# Side-chain swaps in a minibinder against NusG

The surface this binder covers on NusG, a bacterial transcription termination/antitermination protein, spans strands, loops and a helix, mixing hydrophobic side chains with exposed backbone and charged groups. The 64-residue binder meets it with two helices.

Target sequence: MKRWYIVTTYSGYENSVKQDLERRRESMNMTDLIYQVLVPEEIKEVVDKKGKKKEKVEKLFPGYVFVEMEVEDEMDEDAWFMVRNTPKVTGFLGSSGGGTKPVAVPKDEMDAILEKLGMIQKPVFDIYVGDKIEVAEGSFKGTIGEVSAVNQEKEVVTILIEIFGRMTPMEFPFNQVKKL

Starting binder: PPFFEDVENWSEEELEEFFEELQRELEYNRDFYSYEDLIEMLRLFVRVFLRLFRFRRRRRRRRQ

All structures and outcomes here are computed, not measured. Each round tests a swap in the binder against the baseline, the best design so far.

## Round 1: Q23M

Gln23, in the binder's first helix, hydrogen-bonds to the backbone of target Lys59 and Leu60 and rests against Pro62. Does Q23M leave predicted binding unchanged?

Result: No, predicted binding goes down, and the baseline stays. The variant has no reliable pose. Methionine has similar reach but lacks the amide, so the lost hydrogen bonds are the likely cost.

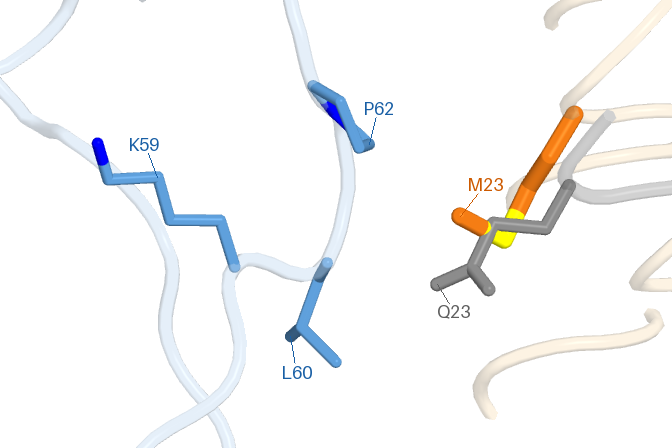
Q23M near target Lys59, Leu60 and Pro62, with the old side chain gray, the new one orange and target residues blue. Here and below, any dashes link polar atoms that lie close in one sampled model; the description keeps to bonds found in a majority of the models.

## Round 2: R63K

Arg63, in the binder's tail, only grazes target Glu45. With R63K, would the modelled complex be more or less stable?

Result: About equally stable, so the swap is not kept. Lysine makes no lasting target contact, and exchanging positive side chains at the fringe probably matters little.

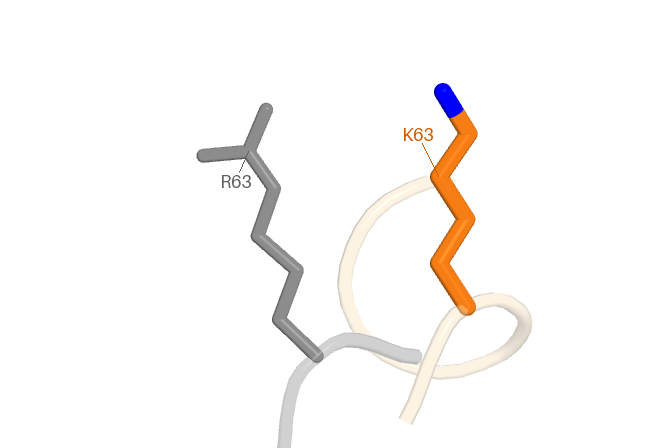
R63K, with the old binder overlaid on the new pose and no target residue close enough to draw.

## Round 3: Y35L

Tyr35, in the binder's second helix, lies against target Leu93, Gly94 and Val103 and hydrogen-bonds to the Ala104 backbone. Is Y35L predicted to bind more strongly?

Result: No, it is predicted to bind more weakly and is dropped. No dependable pose emerges. Leucine is hydrophobic but lacks the flat ring and hydroxyl that seem to suit this loop.

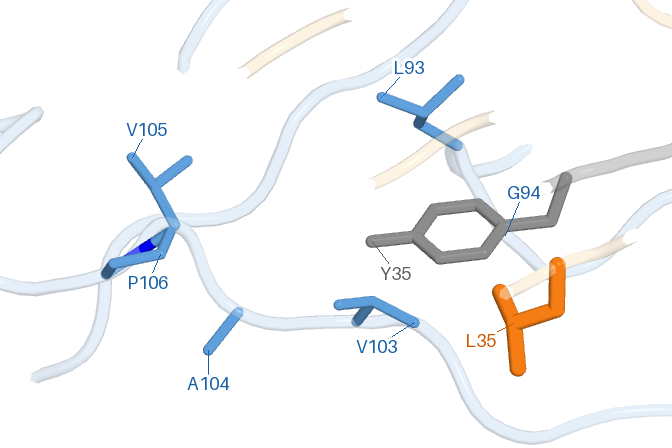
Y35L beside target Leu93, Gly94, Val103 and Ala104.

## Round 4: L42M

Leu42, in the binder's second helix, touches target Phe61. Should L42M count as a predicted gain of binding?

Result: Yes, the predicted gain is large, and this becomes the baseline. Met42 keeps Phe61 and also reaches target Ile6, Tyr64 and Ile113. Binder Leu26 gains contact with Phe61, and binder Arg43 with Ile113. The longer, unbranched side chain probably fills hydrophobic space that leucine leaves open, letting both helices settle against the target.

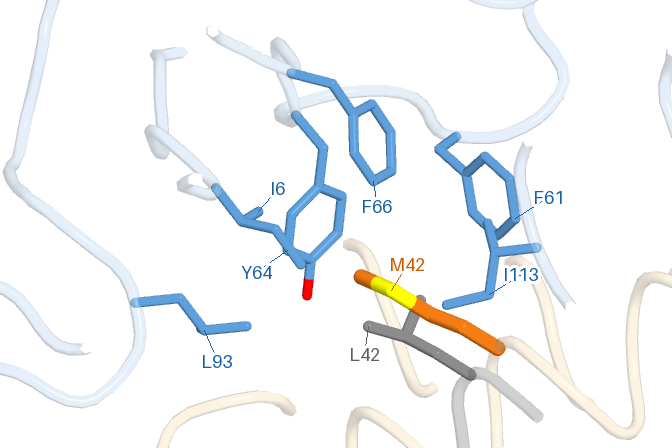
L42M among target Ile6, Phe61, Tyr64 and Ile113.

## Round 5: L26Y

Leu26, in the binder's first helix, now nestles against target Phe61 and Tyr64, and its backbone hydrogen-bonds to Tyr64. What is the predicted verdict on L26Y?

Result: Unfavorable, with much weaker predicted binding, so the L42M baseline stands. The variant cannot be placed with confidence. Tyrosine may be too bulky beside the target's rings.

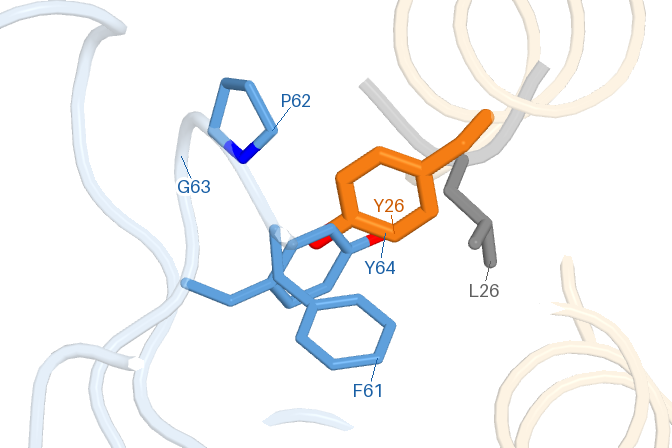
L26Y overlaid on the earlier pose, near target Phe61, Pro62, Gly63 and Tyr64.

## Round 6: L26F

Phenylalanine offers a ring without a hydroxyl where binder Leu26 meets target Phe61 and Tyr64. Does L26F leave predicted binding unchanged?

Result: No, predicted binding falls sharply, and leucine stays. Phe26 keeps the same contacts, but binder Gln23 loses touch with target Pro62, and binder Arg30 loses its hydrogen bond to the target's Thr9 backbone. Both aromatic swaps fare badly, suggesting that ring bulk disturbs how this helix sits.

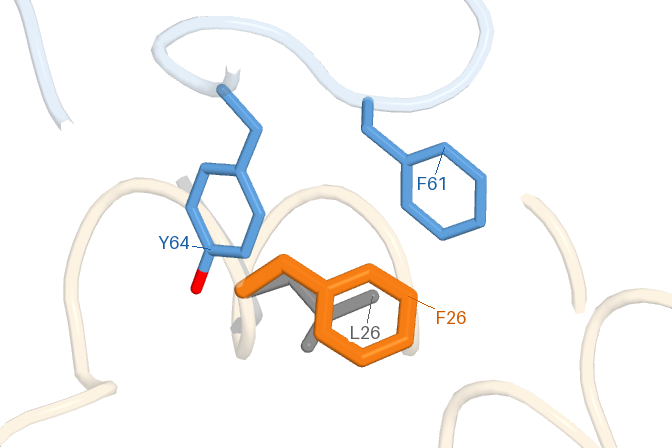
L26F against target Phe61 and Tyr64.

## Round 7: V46W

Val46, in the binder's second helix, contacts Ile113 and Leu117 on the target's helix. With V46W, would the modelled complex be more or less stable?

Result: Much less stable, so the swap is dropped. Trp46 adds target Leu60 and Phe61, and binder Ile39 picks up Pro106. However, binder Arg43 loses target Ile113, and binder Phe49 loses Leu117. The large ring probably makes its contacts at its neighbours' expense.

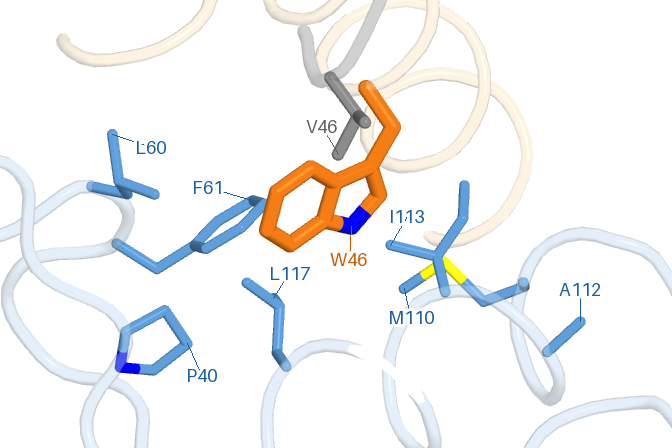
V46W among target Leu60, Phe61, Ile113 and Leu117.

## Round 8: Q23W

Binder Gln23 still hydrogen-bonds to the backbone of target Lys59 and Leu60, beside Pro62. Is Q23W predicted to bind more strongly?

Result: No, it is predicted to bind far more weakly and is set aside. No trustworthy pose is found. Like methionine, tryptophan presumably cannot reproduce the amide's hydrogen bonds, and it adds bulk too.

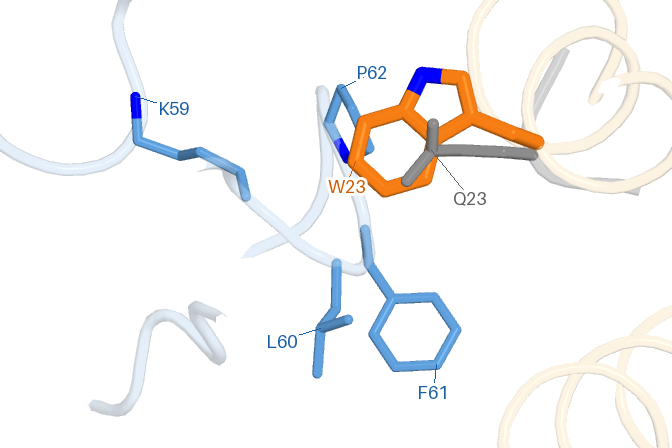
Q23W overlaid on the earlier pose, near target Lys59, Leu60, Phe61 and Pro62.

## Round 9: R43W

Arg43, in the binder's second helix, runs along target Glu109, Ala112 and Ile113 and forms a salt bridge with Glu109. Should R43W count as a predicted gain of binding?

Result: No, the predicted loss is large, and arginine stays. The pose becomes uncertain. Arginine pairs a flexible carbon chain with a charged tip, which likely suits this partly hydrophobic, partly acidic patch better than a rigid, neutral ring.

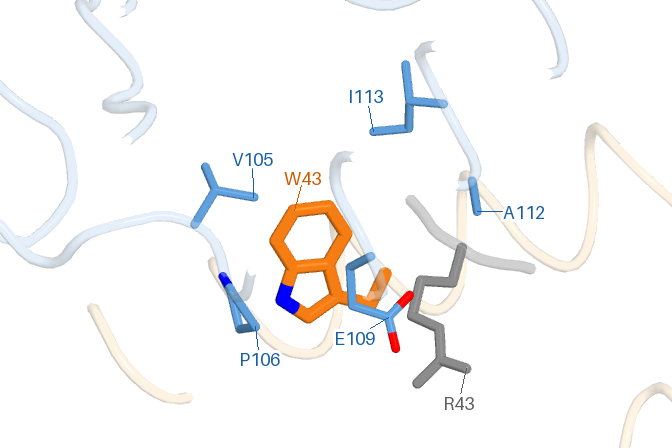
R43W near target Glu109, Ala112 and Ile113.

## Round 10: Y35R

Binder Tyr35 covers target Leu93, Gly94 and Val103 while hydrogen-bonding to the Ala104 backbone. What is the predicted verdict on Y35R?

Result: Unfavorable, with much weaker predicted binding, so tyrosine stays. Arg35 retains only Gly94. Binder Glu27 and Met42 gain packing against target Ser11 and Leu93, respectively, but binder Leu26, Arg43 and Phe49 lose target Phe61, Ile113 and Glu42. As with leucine, removing the ring and hydroxyl seems to release an anchor.

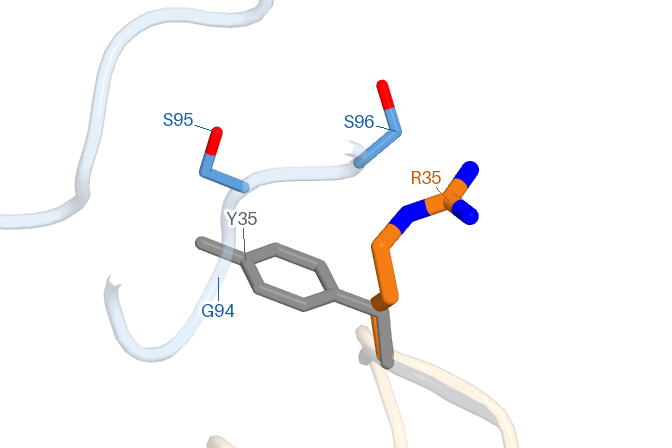
Y35R near target Gly94, Ser95 and Ser96, with the old binder overlaid on the new pose.

## Round 11: V46R

Binder Val46 sits against the hydrophobic side chains of target Ile113 and Leu117. Does V46R leave predicted binding unchanged?

Result: No, predicted binding drops steeply, and valine stays. The variant finds no convincing pose. Arginine, like tryptophan, is probably too large here, and it also brings charge onto a nonpolar patch.

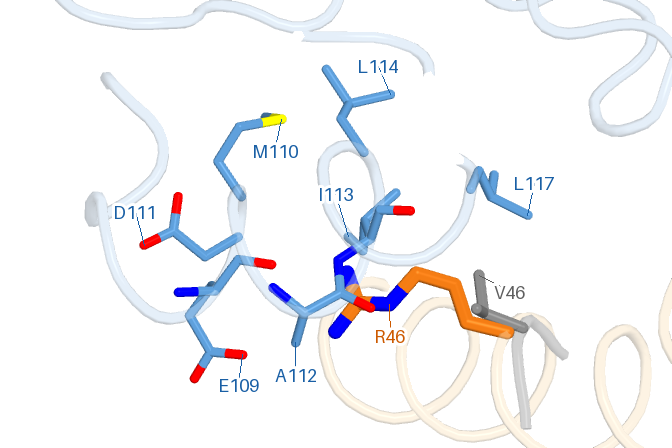
V46R overlaid on the earlier pose, near target Ile113, Leu114 and Leu117.

## Round 12: R63K

In the L42M baseline, binder Arg63 lies near target Lys53, another positive charge. With R63K in this background, would the modelled complex be more or less stable?

Result: About equally stable again, and the baseline is unchanged. Lys63 has no persistent target contact, consistent with a tail position that contributes little.

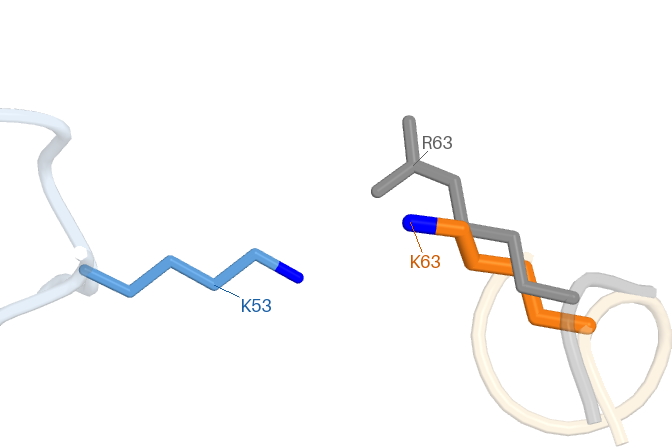
R63K near target Lys53.

## Round 13: F49N

Phe49, in the binder's second helix, presses against target Glu42, Leu60 and Leu117. Is F49N predicted to bind more strongly?

Result: No, it is predicted to bind much more weakly and is dropped. Its pose is unreliable. Small, polar asparagine probably cannot replace the ring's coverage of the target's leucines.

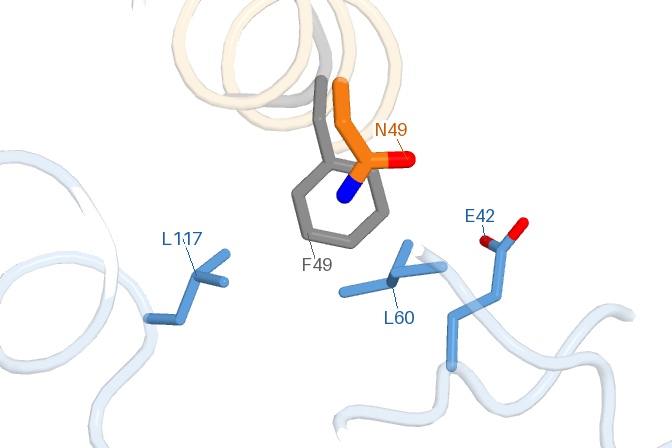
F49N overlaid on the earlier pose, near target Glu42, Leu60 and Leu117.

## Round 14: E27V

Glu27, in the binder's first helix, hydrogen-bonds to target Ser11 and touches Pro62. Should E27V count as a predicted gain of binding?

Result: No, it loses predicted binding, so glutamate stays. Val27 still touches Pro62 but cannot hydrogen-bond to Ser11. That loss is the likely cause, though valine's lower helix preference may contribute.

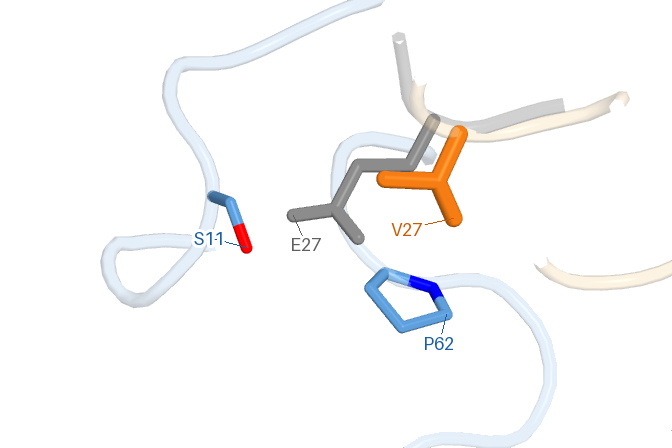
E27V beside target Ser11 and Pro62.

## Round 15: F53Q

Phe53, in the binder's second helix, has no consistent contact with the target. What is the predicted verdict on F53Q?

Result: Favorable, with stronger predicted binding, and L42M/F53Q becomes the baseline. Gln53 makes no lasting target contact either, so contacts do not explain the gain. A polar, helix-friendly residue may simply suit this position better.

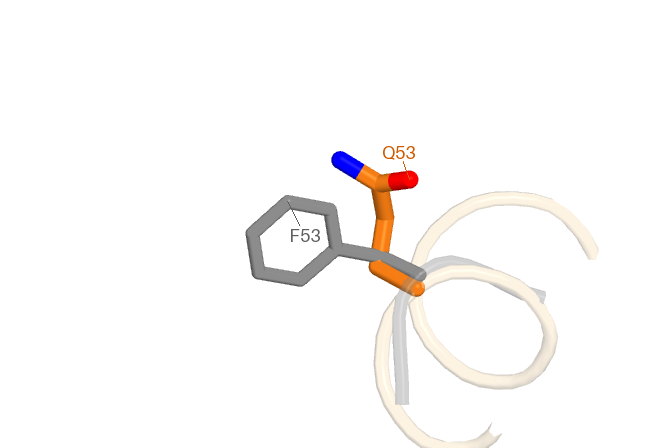
F53Q, with no target residue close enough to draw.

## Round 16: I39F

Ile39, in the binder's second helix, touches target Glu109 in this baseline. Does I39F leave predicted binding unchanged?

Result: No, predicted binding goes down, and isoleucine stays. The pose shifts, with Phe39 against target Leu93, Gly94, Val103, Ala104 and Val105. Binder Tyr35 gains hydrogen bonds to target Thr8 and Gly94 but loses Val103. Binder Glu27 gains packing against target Ser11, while binder Leu26 and Arg30 lose theirs against Phe61 and Thr8. The ring seems to intrude on Tyr35's site and unsettle the first helix.

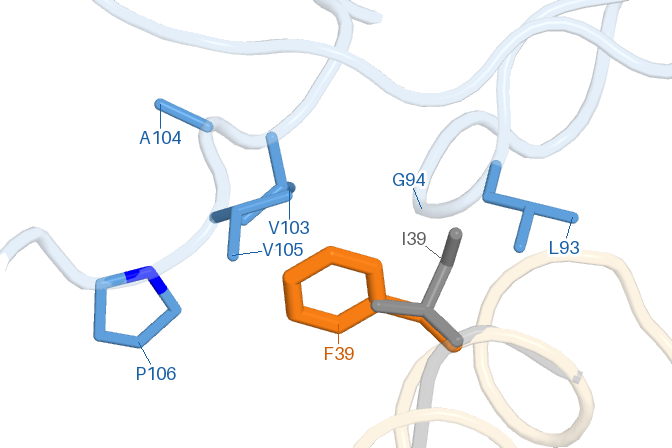
I39F near target Leu93, Gly94, Val103, Ala104 and Val105, with the old binder overlaid on the new pose.

## The final design

The best design is L42M/F53Q. It is predicted to bind far better than the starting binder, with a confidently modelled interface.

Final binder: PPFFEDVENWSEEELEEFFEELQRELEYNRDFYSYEDLIEMMRLFVRVFLRLQRFRRRRRRRRQ

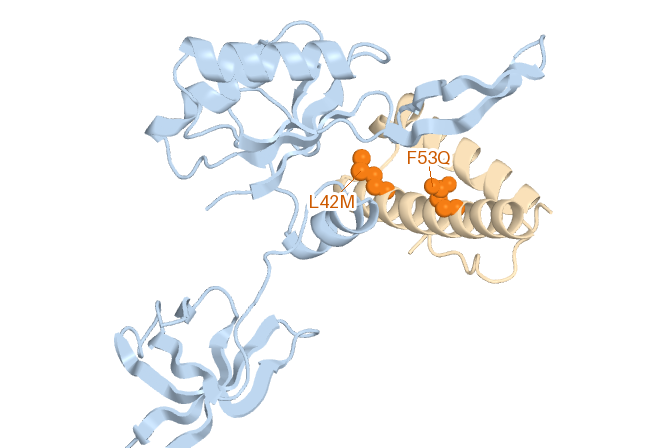
The final complex, with the target pale blue, the binder pale orange and the L42M/F53Q side chains as orange spheres.

## What this target wants from a binder

The predictions favor a closely fitted hydrophobic centre around target Leu60, Phe61, Tyr64, Ile113 and Leu117. On the binder, that means flexible methionine at 42, leucine at 26, compact valine at 46 and a phenylalanine ring at 49.

Around that centre, they favor specific polar partners: binder Gln23 for the target's Lys59 and Leu60 backbone, Glu27 for Ser11, Tyr35 for the Ala104 backbone and its loop, and Arg43 for Glu109. Binder Arg30 also hydrogen-bonds to the target's backbone, though no swap tests it. Away from the main contacts, glutamine is preferred to phenylalanine at 53, and arginine and lysine are comparable at 63.

The predictions disfavor aromatic bulk at binder positions 26, 39 and 46, arginine at 35 or 46, a small polar residue at 49, and trading the polar partners for hydrophobic side chains. Extra contacts at one position are not enough when they come with lost contacts elsewhere.